# A minibinder against a Hyphomonas PaaI family thioesterase

## The starting design

The starting design is a 74-residue minibinder that meets a PaaI family thioesterase from Hyphomonas with a strand and a helix. All structures and binding outcomes here are computed predictions, not laboratory measurements.

Target sequence: MRTGMWVLDRHCNGMGFLHGGMTCSFSDSALAWAVWSVTGKMSVTLKLTMEFMDIVREGTWLEAHPEVTLVDGDMVHVTAQLIKADGGIAARADAIFRTLRRKS

Starting binder: DVEIALDKDDRLRVEVDDPGVTVEVTPRGASYEITLEKDGKTYRFTVDKDNPFFFVEVRDFLMFALNPDEFENQ

This is the structural model for those sequences.
């Protein structure tokens, strides 16, 4: 599973820096795909914690590198690093997802 | 396997590594239209480029379209 984005002007504040909210949306999507890859199940986010480690400018390529760290029943713990093209870390995310199952 | 990327030319690319699935992304001015075909069925979704939940919306659509049985049960 690979999730990447080129940071465009619409993603940025008036100073040309990526909005934290867009970073959260990008991260949440990538984390959920990792949960899907490991469990094969739909899921919902219960907790998302973001650490913003560097300012990200327009014209930056970001990749999300998620990793599931624990599966405990229907609770899944997952982390991600958001990596810039130069190898620098832009942010880290930690999350807990709850998997959903079919009723029958 | 799924790949989702927004490139420098403001083009959304979605690839699903499953020969039974085709995905097309069509730019529609301020939005993208995503069409997924699986098992003889077609699923369509349109997402605005400036939606702050853009990547979450795309993910949700793809997961539902790849697993339509989840809709039938809840």
């Amino acid at each position: 599973m690979r999730t990447g984005m080129w940071v465009l002007d619409r993603h940025c504040n008036g100073m040309g820096f990526l909005h934290g909210g867009m970073t959260c949306s990008f991260s949440d999507s990538a984390l959920a795909w990792a949960v899907w890859s490991v469990t094969g199940k739909m899921s919902v986010t219960l907790k998302l914690t973001m650490e913003f480690m560097d300012i990200v400018r327009e014209g930056t390529w970001l990749e999300a590198h998620p990793e599931v760290t624990l599966v405990d029943g229907d609770m899944v713990h997952v982390t991600a690093q958001l990596i810039k093209a130069d190898g620098g870390i832009a942010a880290r995310a930690d999350a807990i997802f709850r998997t959903l199952r079919r009723k029958s | 396997d799924v790949e989702i990327a927004l490139d420098k030319d403001d083009r959304l690319r979605v690839e699903v590594d499953d020969p039974g699935v085709t995905v097309e992304v069509t730019p529609r001015g301020a939005s993208y239209e995503i069409t997924l075909e699986k098992d003889g069925k077609t699923y369509r979704f349109t997402v605005d480029k400036d939606n702050p939940f853009f990547f979450v919306e795309v993910r949700d659509f793809l997961m539902f379209a790849l697993n339509p049985d989840e809709f039938e049960n809840q």

The binder's first strand pairs, backbone to backbone, with target Arg2, Gly4 and Trp6. Its helix lies across the target's helical surface from Met22 to Trp36, where binder Arg59 forms a salt bridge with target Asp28. Each design below modifies the incumbent, the best design so far. Substitutions always refer to the binder.

## The helix and its tail

With p.Phe55Trp, the variant is predicted to bind far more strongly than the incumbent. Near the start of the binder helix, Phe55 touches target Met5, Met22 and Phe26, and its backbone hydrogen-bonds to Ser29. Tryptophan keeps all but Met22 and adds packing and a backbone hydrogen bond at target Ser25, while binder Glu70 loses target Met42. The larger ring probably fills this mostly nonpolar site better. Trp55 is carried forward.

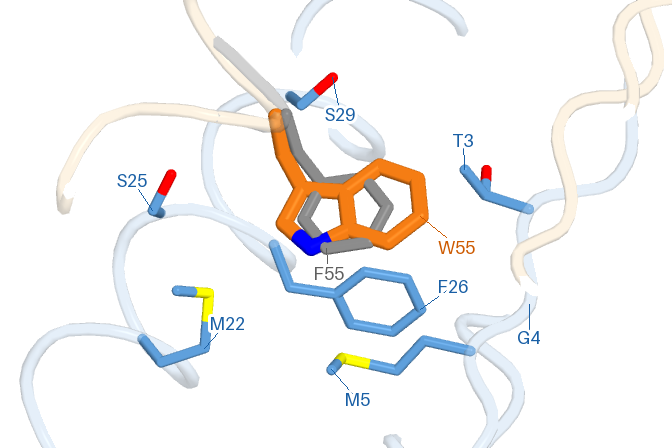
The p.Phe55Trp substitution beside target Met5, Met22, Ser25, Phe26 and Ser29, with the old side chain gray, the new one orange and target residues blue. Each close-up shows one of several predicted models, with close polar atoms joined by dashes; the discussion ignores those that don't recur across predictions.

The p.Glu72Gly variant is expected to bind about as well. In the binder's tail, glutamate and glycine alike only graze target Lys103, so the charge seems to contribute little. The incumbent stands.

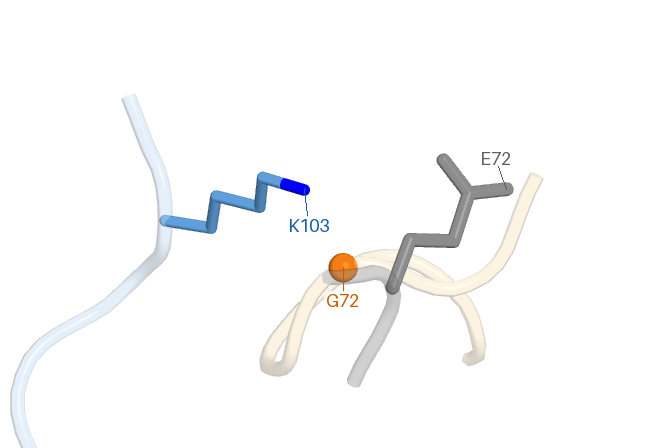
The p.Glu72Gly substitution near target Lys103.

Next, p.Asp69Phe is predicted to be on par with the incumbent. Late in the helix, Asp69 rests against target Lys103, whereas phenylalanine merely brushes Arg102 and Lys103. These charged loop residues apparently offer the ring little, and Asp69 stays.

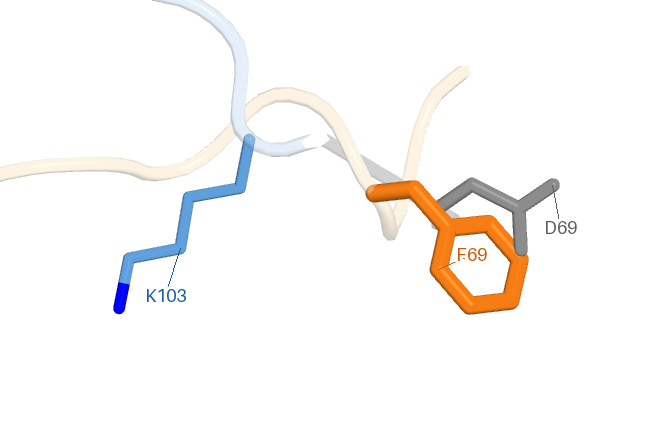
The p.Asp69Phe substitution near target Lys103.

## The paired strand

With p.Leu6Pro, predicted binding is far weaker than the incumbent's. Binder Leu6 lies against target Met5 and makes backbone hydrogen bonds with Gly4 and Trp6. The proline variant cannot be placed reliably on the target. Proline lacks an amide hydrogen and restricts the backbone, which probably disrupts strand pairing. Leucine stays.

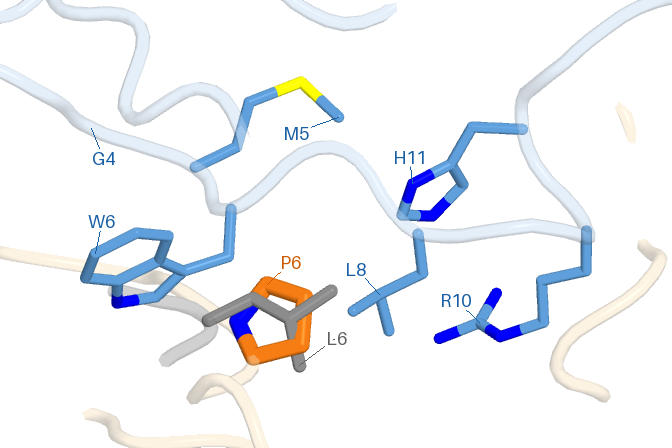
The p.Leu6Pro substitution beside target Gly4, Met5 and Trp6.

The p.Asp1Ala variant is modelled to bind about as well. At the strand's tip, the incumbent's Asp1 only skims target Met1, and alanine makes no consistent contact. Little seems at stake, and the incumbent remains.

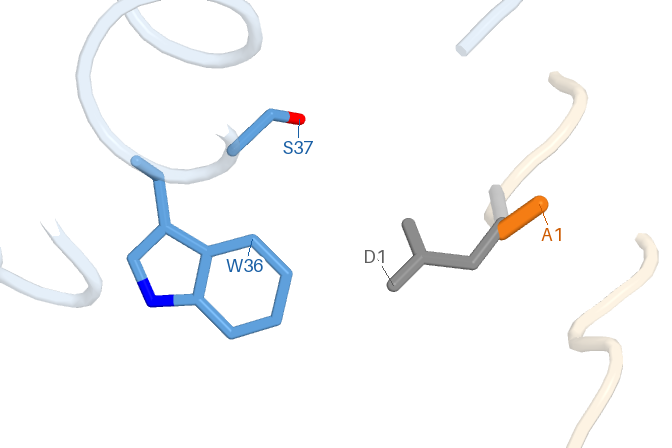
The p.Asp1Ala substitution, with target Trp36 and Ser37.

## The two ends of the helix

Together, p.Pro52Leu and p.Phe71Tyr give a binder predicted to be better than the incumbent. In the loop before the helix, Pro52 hardly reaches target Gly21, Met22 and Ser25. Leucine settles against the first two and hydrogen-bonds to Ser25 through its backbone. At the helix's far end, tyrosine preserves phenylalanine's contact with target Met42, and elsewhere binder Trp55 gains target Thr3. Leucine's reach and tyrosine's hydroxyl could each help, but neither is tested alone. Both are carried forward.

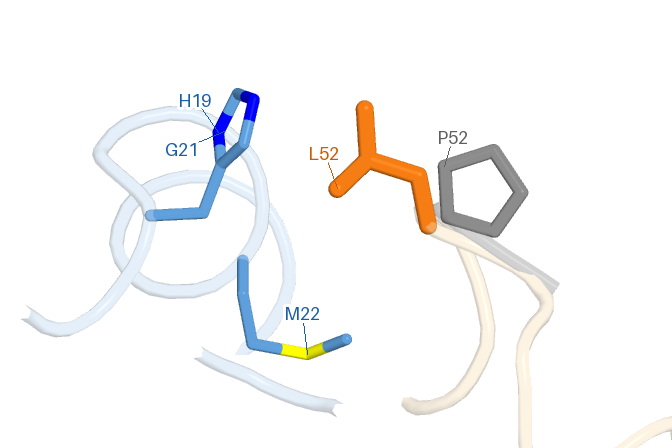
The p.Pro52Leu substitution beside target His19, Gly21 and Met22.

With p.Glu70Gln, the variant is predicted to bind as strongly as the incumbent. Helix residue Glu70 forms a salt bridge with target Arg102 and a backbone hydrogen bond with Lys103. Neutral glutamine loses both, but still touches Arg102 and adds Met42. The ion pair appears dispensable, though Glu70 stays.

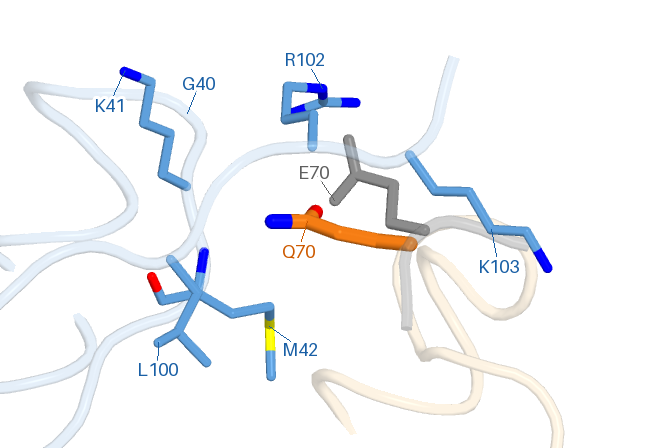
The p.Glu70Gln substitution among target Met42, Arg102 and Lys103.

## The strand's side chains

The p.Ala5Leu variant is expected to bind better. Binder Ala5 scarcely reaches target Gly4 and Trp61, while leucine lies against both and against Arg2. The longer nonpolar side chain plausibly covers surface that alanine leaves open. Although binder Ile4 loses target Met1, this design becomes the incumbent.

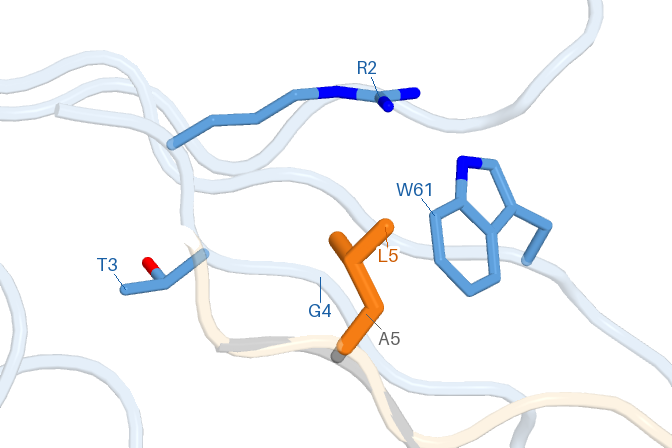
The p.Ala5Leu substitution beside target Arg2, Gly4 and Trp61.

One position along, p.Leu6Ile gives a predicted poorer binder. Isoleucine keeps leucine's strand pairing and contact with target Met5, and adds His11. Binder Tyr32 gains a hydrogen bond to target Arg10, while binder Trp55 and Val56 gain contacts with Ser25. These additions do not explain the decline, though branching close to the backbone may fit less well here. Leu6 stays.

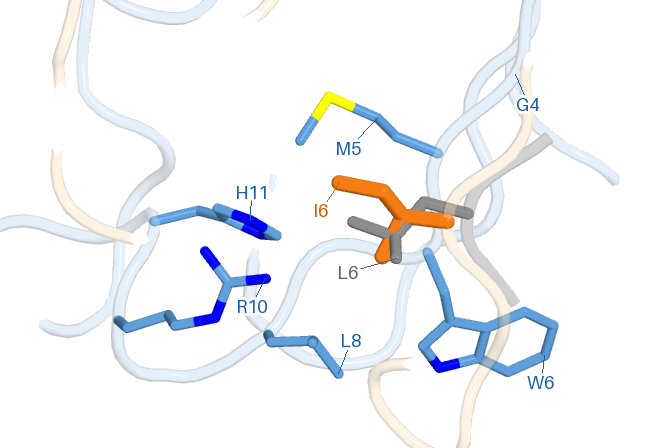
The p.Leu6Ile substitution beside target Met5, Trp6 and His11.

Combining p.Leu6Ile with p.Glu72Gly yields weaker predicted binding than the incumbent's. Isoleucine again adds target His11, and Gly72 grazes target Lys103 where glutamate has no lasting contact. The single substitutions point to isoleucine as the likely cause. Neither is kept.

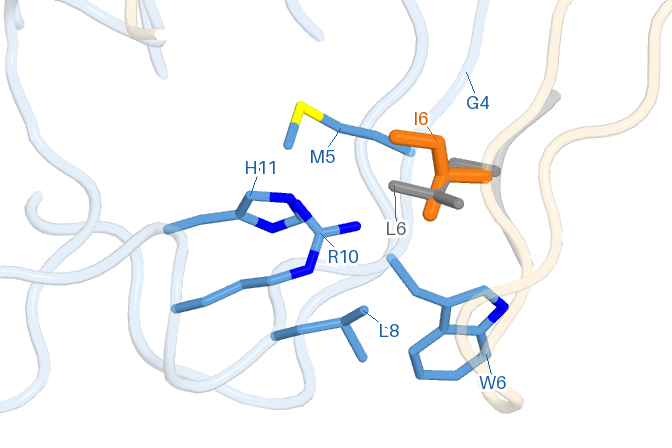
The p.Leu6Ile substitution in the combined design, with target Gly4, Met5, Trp6 and His11.

## The late helix and the strand's exit

The p.Pro68Ala variant is predicted to bind better. Neither residue at this helix position makes consistent target contact. Elsewhere, binder Trp55 and Val56 gain contacts with target Ser25, and binder Leu66 reaches target Trp33. The effect is presumably indirect, perhaps because alanine suits a helix better than proline does. Ala68 is carried forward.

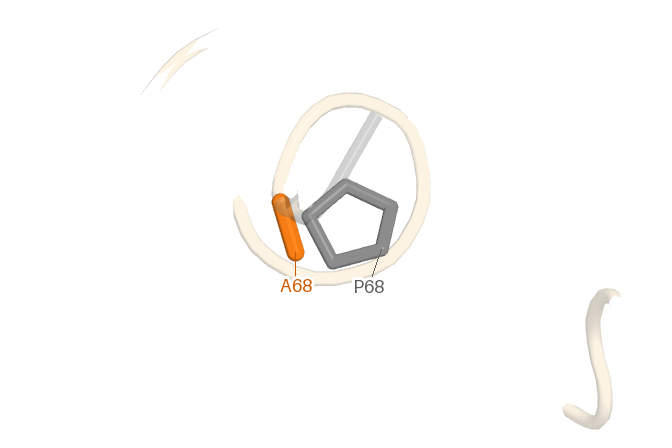
The p.Pro68Ala substitution, with no target residue close enough to draw.

In the loop after the strand, p.Lys8Arg is predicted to be on par with the incumbent. Lysine and arginine both lie against target Trp6, as long cationic side chains often do with aromatic rings. Lys8 stays.

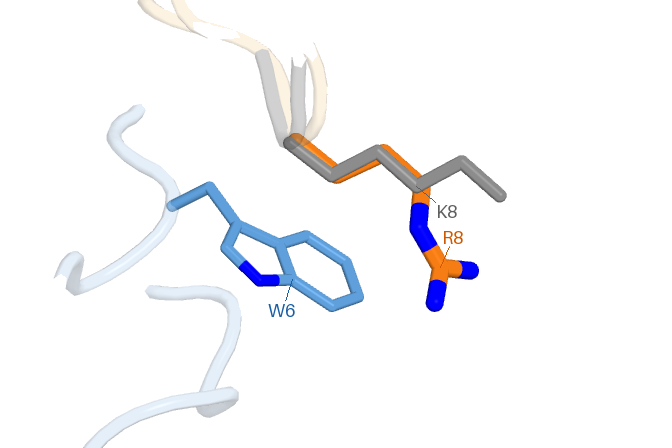
The p.Lys8Arg substitution beside target Trp6.

With p.Leu6Ile on the Ala68 background, the variant is modelled to bind less strongly than the incumbent. Strand pairing survives, and the extra contacts with target His11 and, through binder Tyr32, Arg10 return. More contacts need not mean a better fit, and leucine remains.

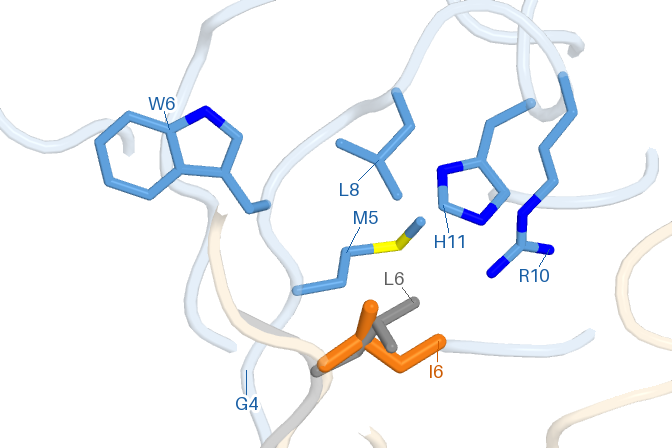
The p.Leu6Ile substitution on the Ala68 background, with target Met5, Trp6 and His11.

## Around target Trp36 and Met42

The p.Asn67Met variant is expected to bind about as well. Helix residue Asn67 touches target Trp36 and Met42 and hydrogen-bonds to Trp36. Methionine keeps the packing without the bond, while binder Val2 gains target Trp36 and binder Glu70 regains its salt bridge with Arg102. The hydrogen bond seems replaceable, but the incumbent stands.

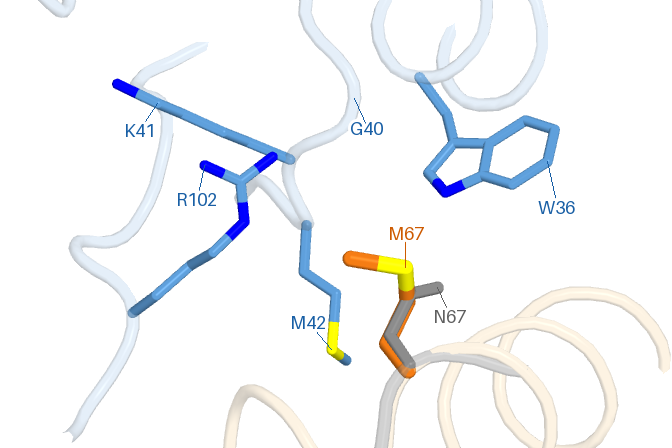
The p.Asn67Met substitution beside target Trp36 and Met42.

At the same position, p.Asn67Trp gives a predicted poorer binder. Tryptophan touches only target Trp36, giving up Met42 and the hydrogen bond. Binder Met63 loses target Trp36, and binder Tyr71 loses its hydrogen bond to target Leu100's backbone. Since methionine is tolerated without asparagine's bond, the ring's rigid bulk is the likelier problem. Asn67 stays.

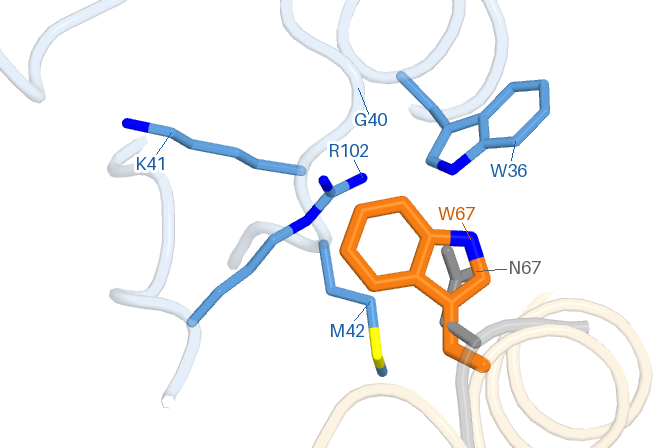
The p.Asn67Trp substitution beside target Trp36 and Met42.

## The rim of the interface

With p.Glu72Gly on this incumbent, predicted binding is about equally strong. Either tail residue only brushes target Lys103, and binder Trp55's lost packing against target Ser25 has no evident cost. Glu72 remains.

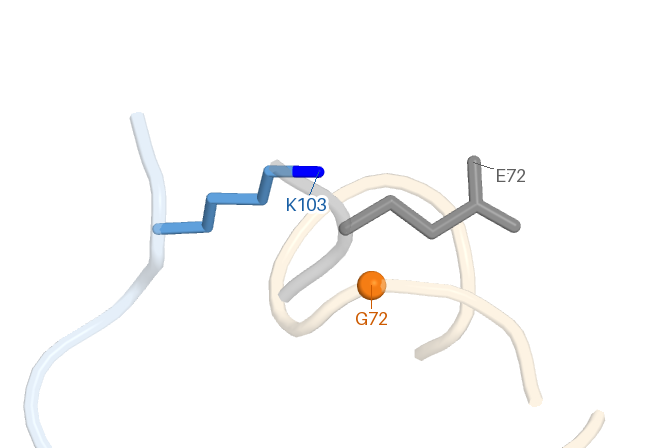
The p.Glu72Gly substitution on the Ala68 background, near target Lys103.

The variant combining p.Lys8Arg and p.Asn67Met is expected to bind about as well. Arginine preserves lysine's contact with target Trp6, and methionine touches target Trp36 and Met42 without asparagine's hydrogen bond. Neutral separately, they stay neutral together, and neither is adopted.

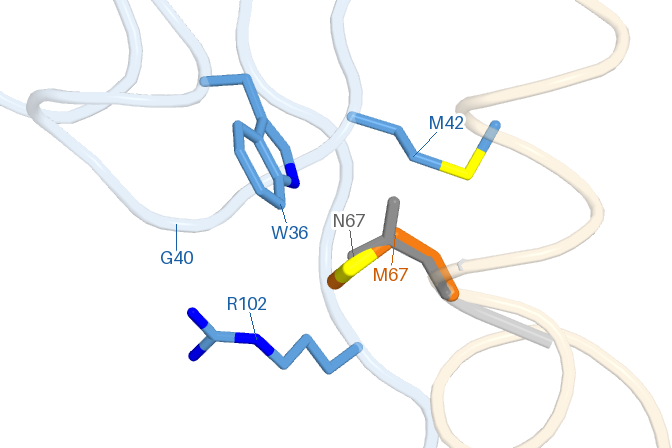
The p.Asn67Met substitution in the combined design, with target Trp36 and Met42.

Before the helix, p.Phe53Leu is predicted to be on par with the incumbent. Both loop residues only skim target Ser25, suggesting that the ring adds little to the interface. Phe53 stays.

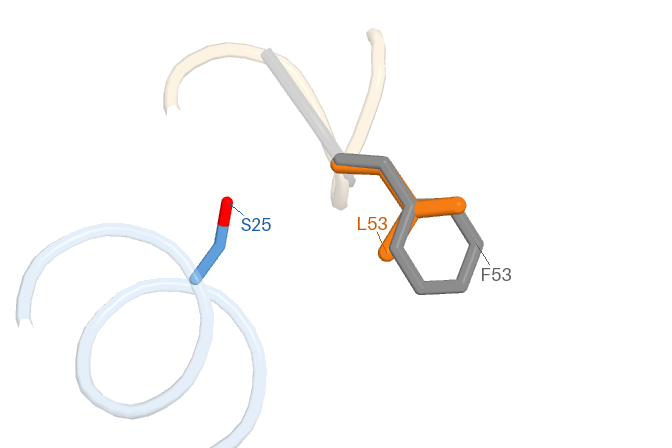
The p.Phe53Leu substitution near target Ser25.

## What this target wants from a binder

The best design carries p.Ala5Leu, p.Pro52Leu, p.Phe55Trp, p.Pro68Ala and p.Phe71Tyr. Its interface is modelled with confidence, and it is predicted to bind far better than the starting design.

Final binder: DVEILLDKDDRLRVEVDDPGVTVEVTPRGASYEITLEKDGKTYRFTVDKDNLFFWVEVRDFLMFALNADEYENQ

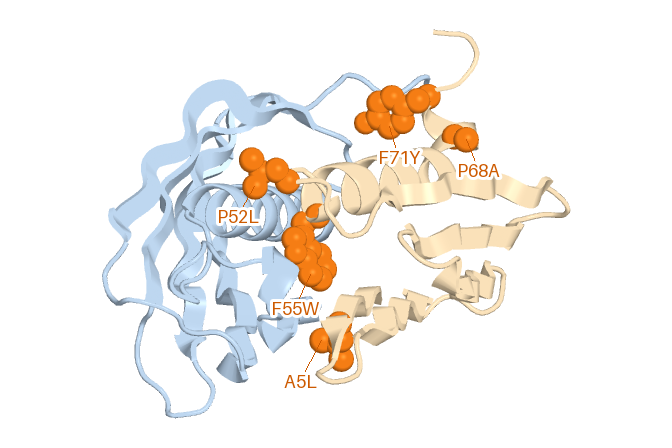
The final complex, with the target pale blue, the binder pale orange and side chains that differ from the start as orange spheres.

The predictions favor a strand paired with target Arg2, Gly4 and Trp6, with leucine at binder position 5 to cover target Trp61 and at position 6 against target Met5. On the helix, they favor tryptophan at 55, against target Met5, Ser25 and Phe26, and alanine over proline at 68. Binder Leu52, against target Gly21 and Met22, and Tyr71, which in the final model hydrogen-bonds to the backbone of target Met42 and Leu100, are supported as a pair.

Binder Arg59's salt bridge to target Asp28 and the nonpolar contacts of Val2, Ile4, Leu62 and Met63 with target Trp33 appear in both the starting and final models, though these positions are never varied. Position 8 accepts lysine or arginine, and 67 accepts asparagine or methionine. The substitutions tried at 1, 53, 69, 70 and 72 make little predicted difference. The predictions argue against tryptophan at 67, isoleucine at 6 and, most strongly, proline at 6 in the paired strand.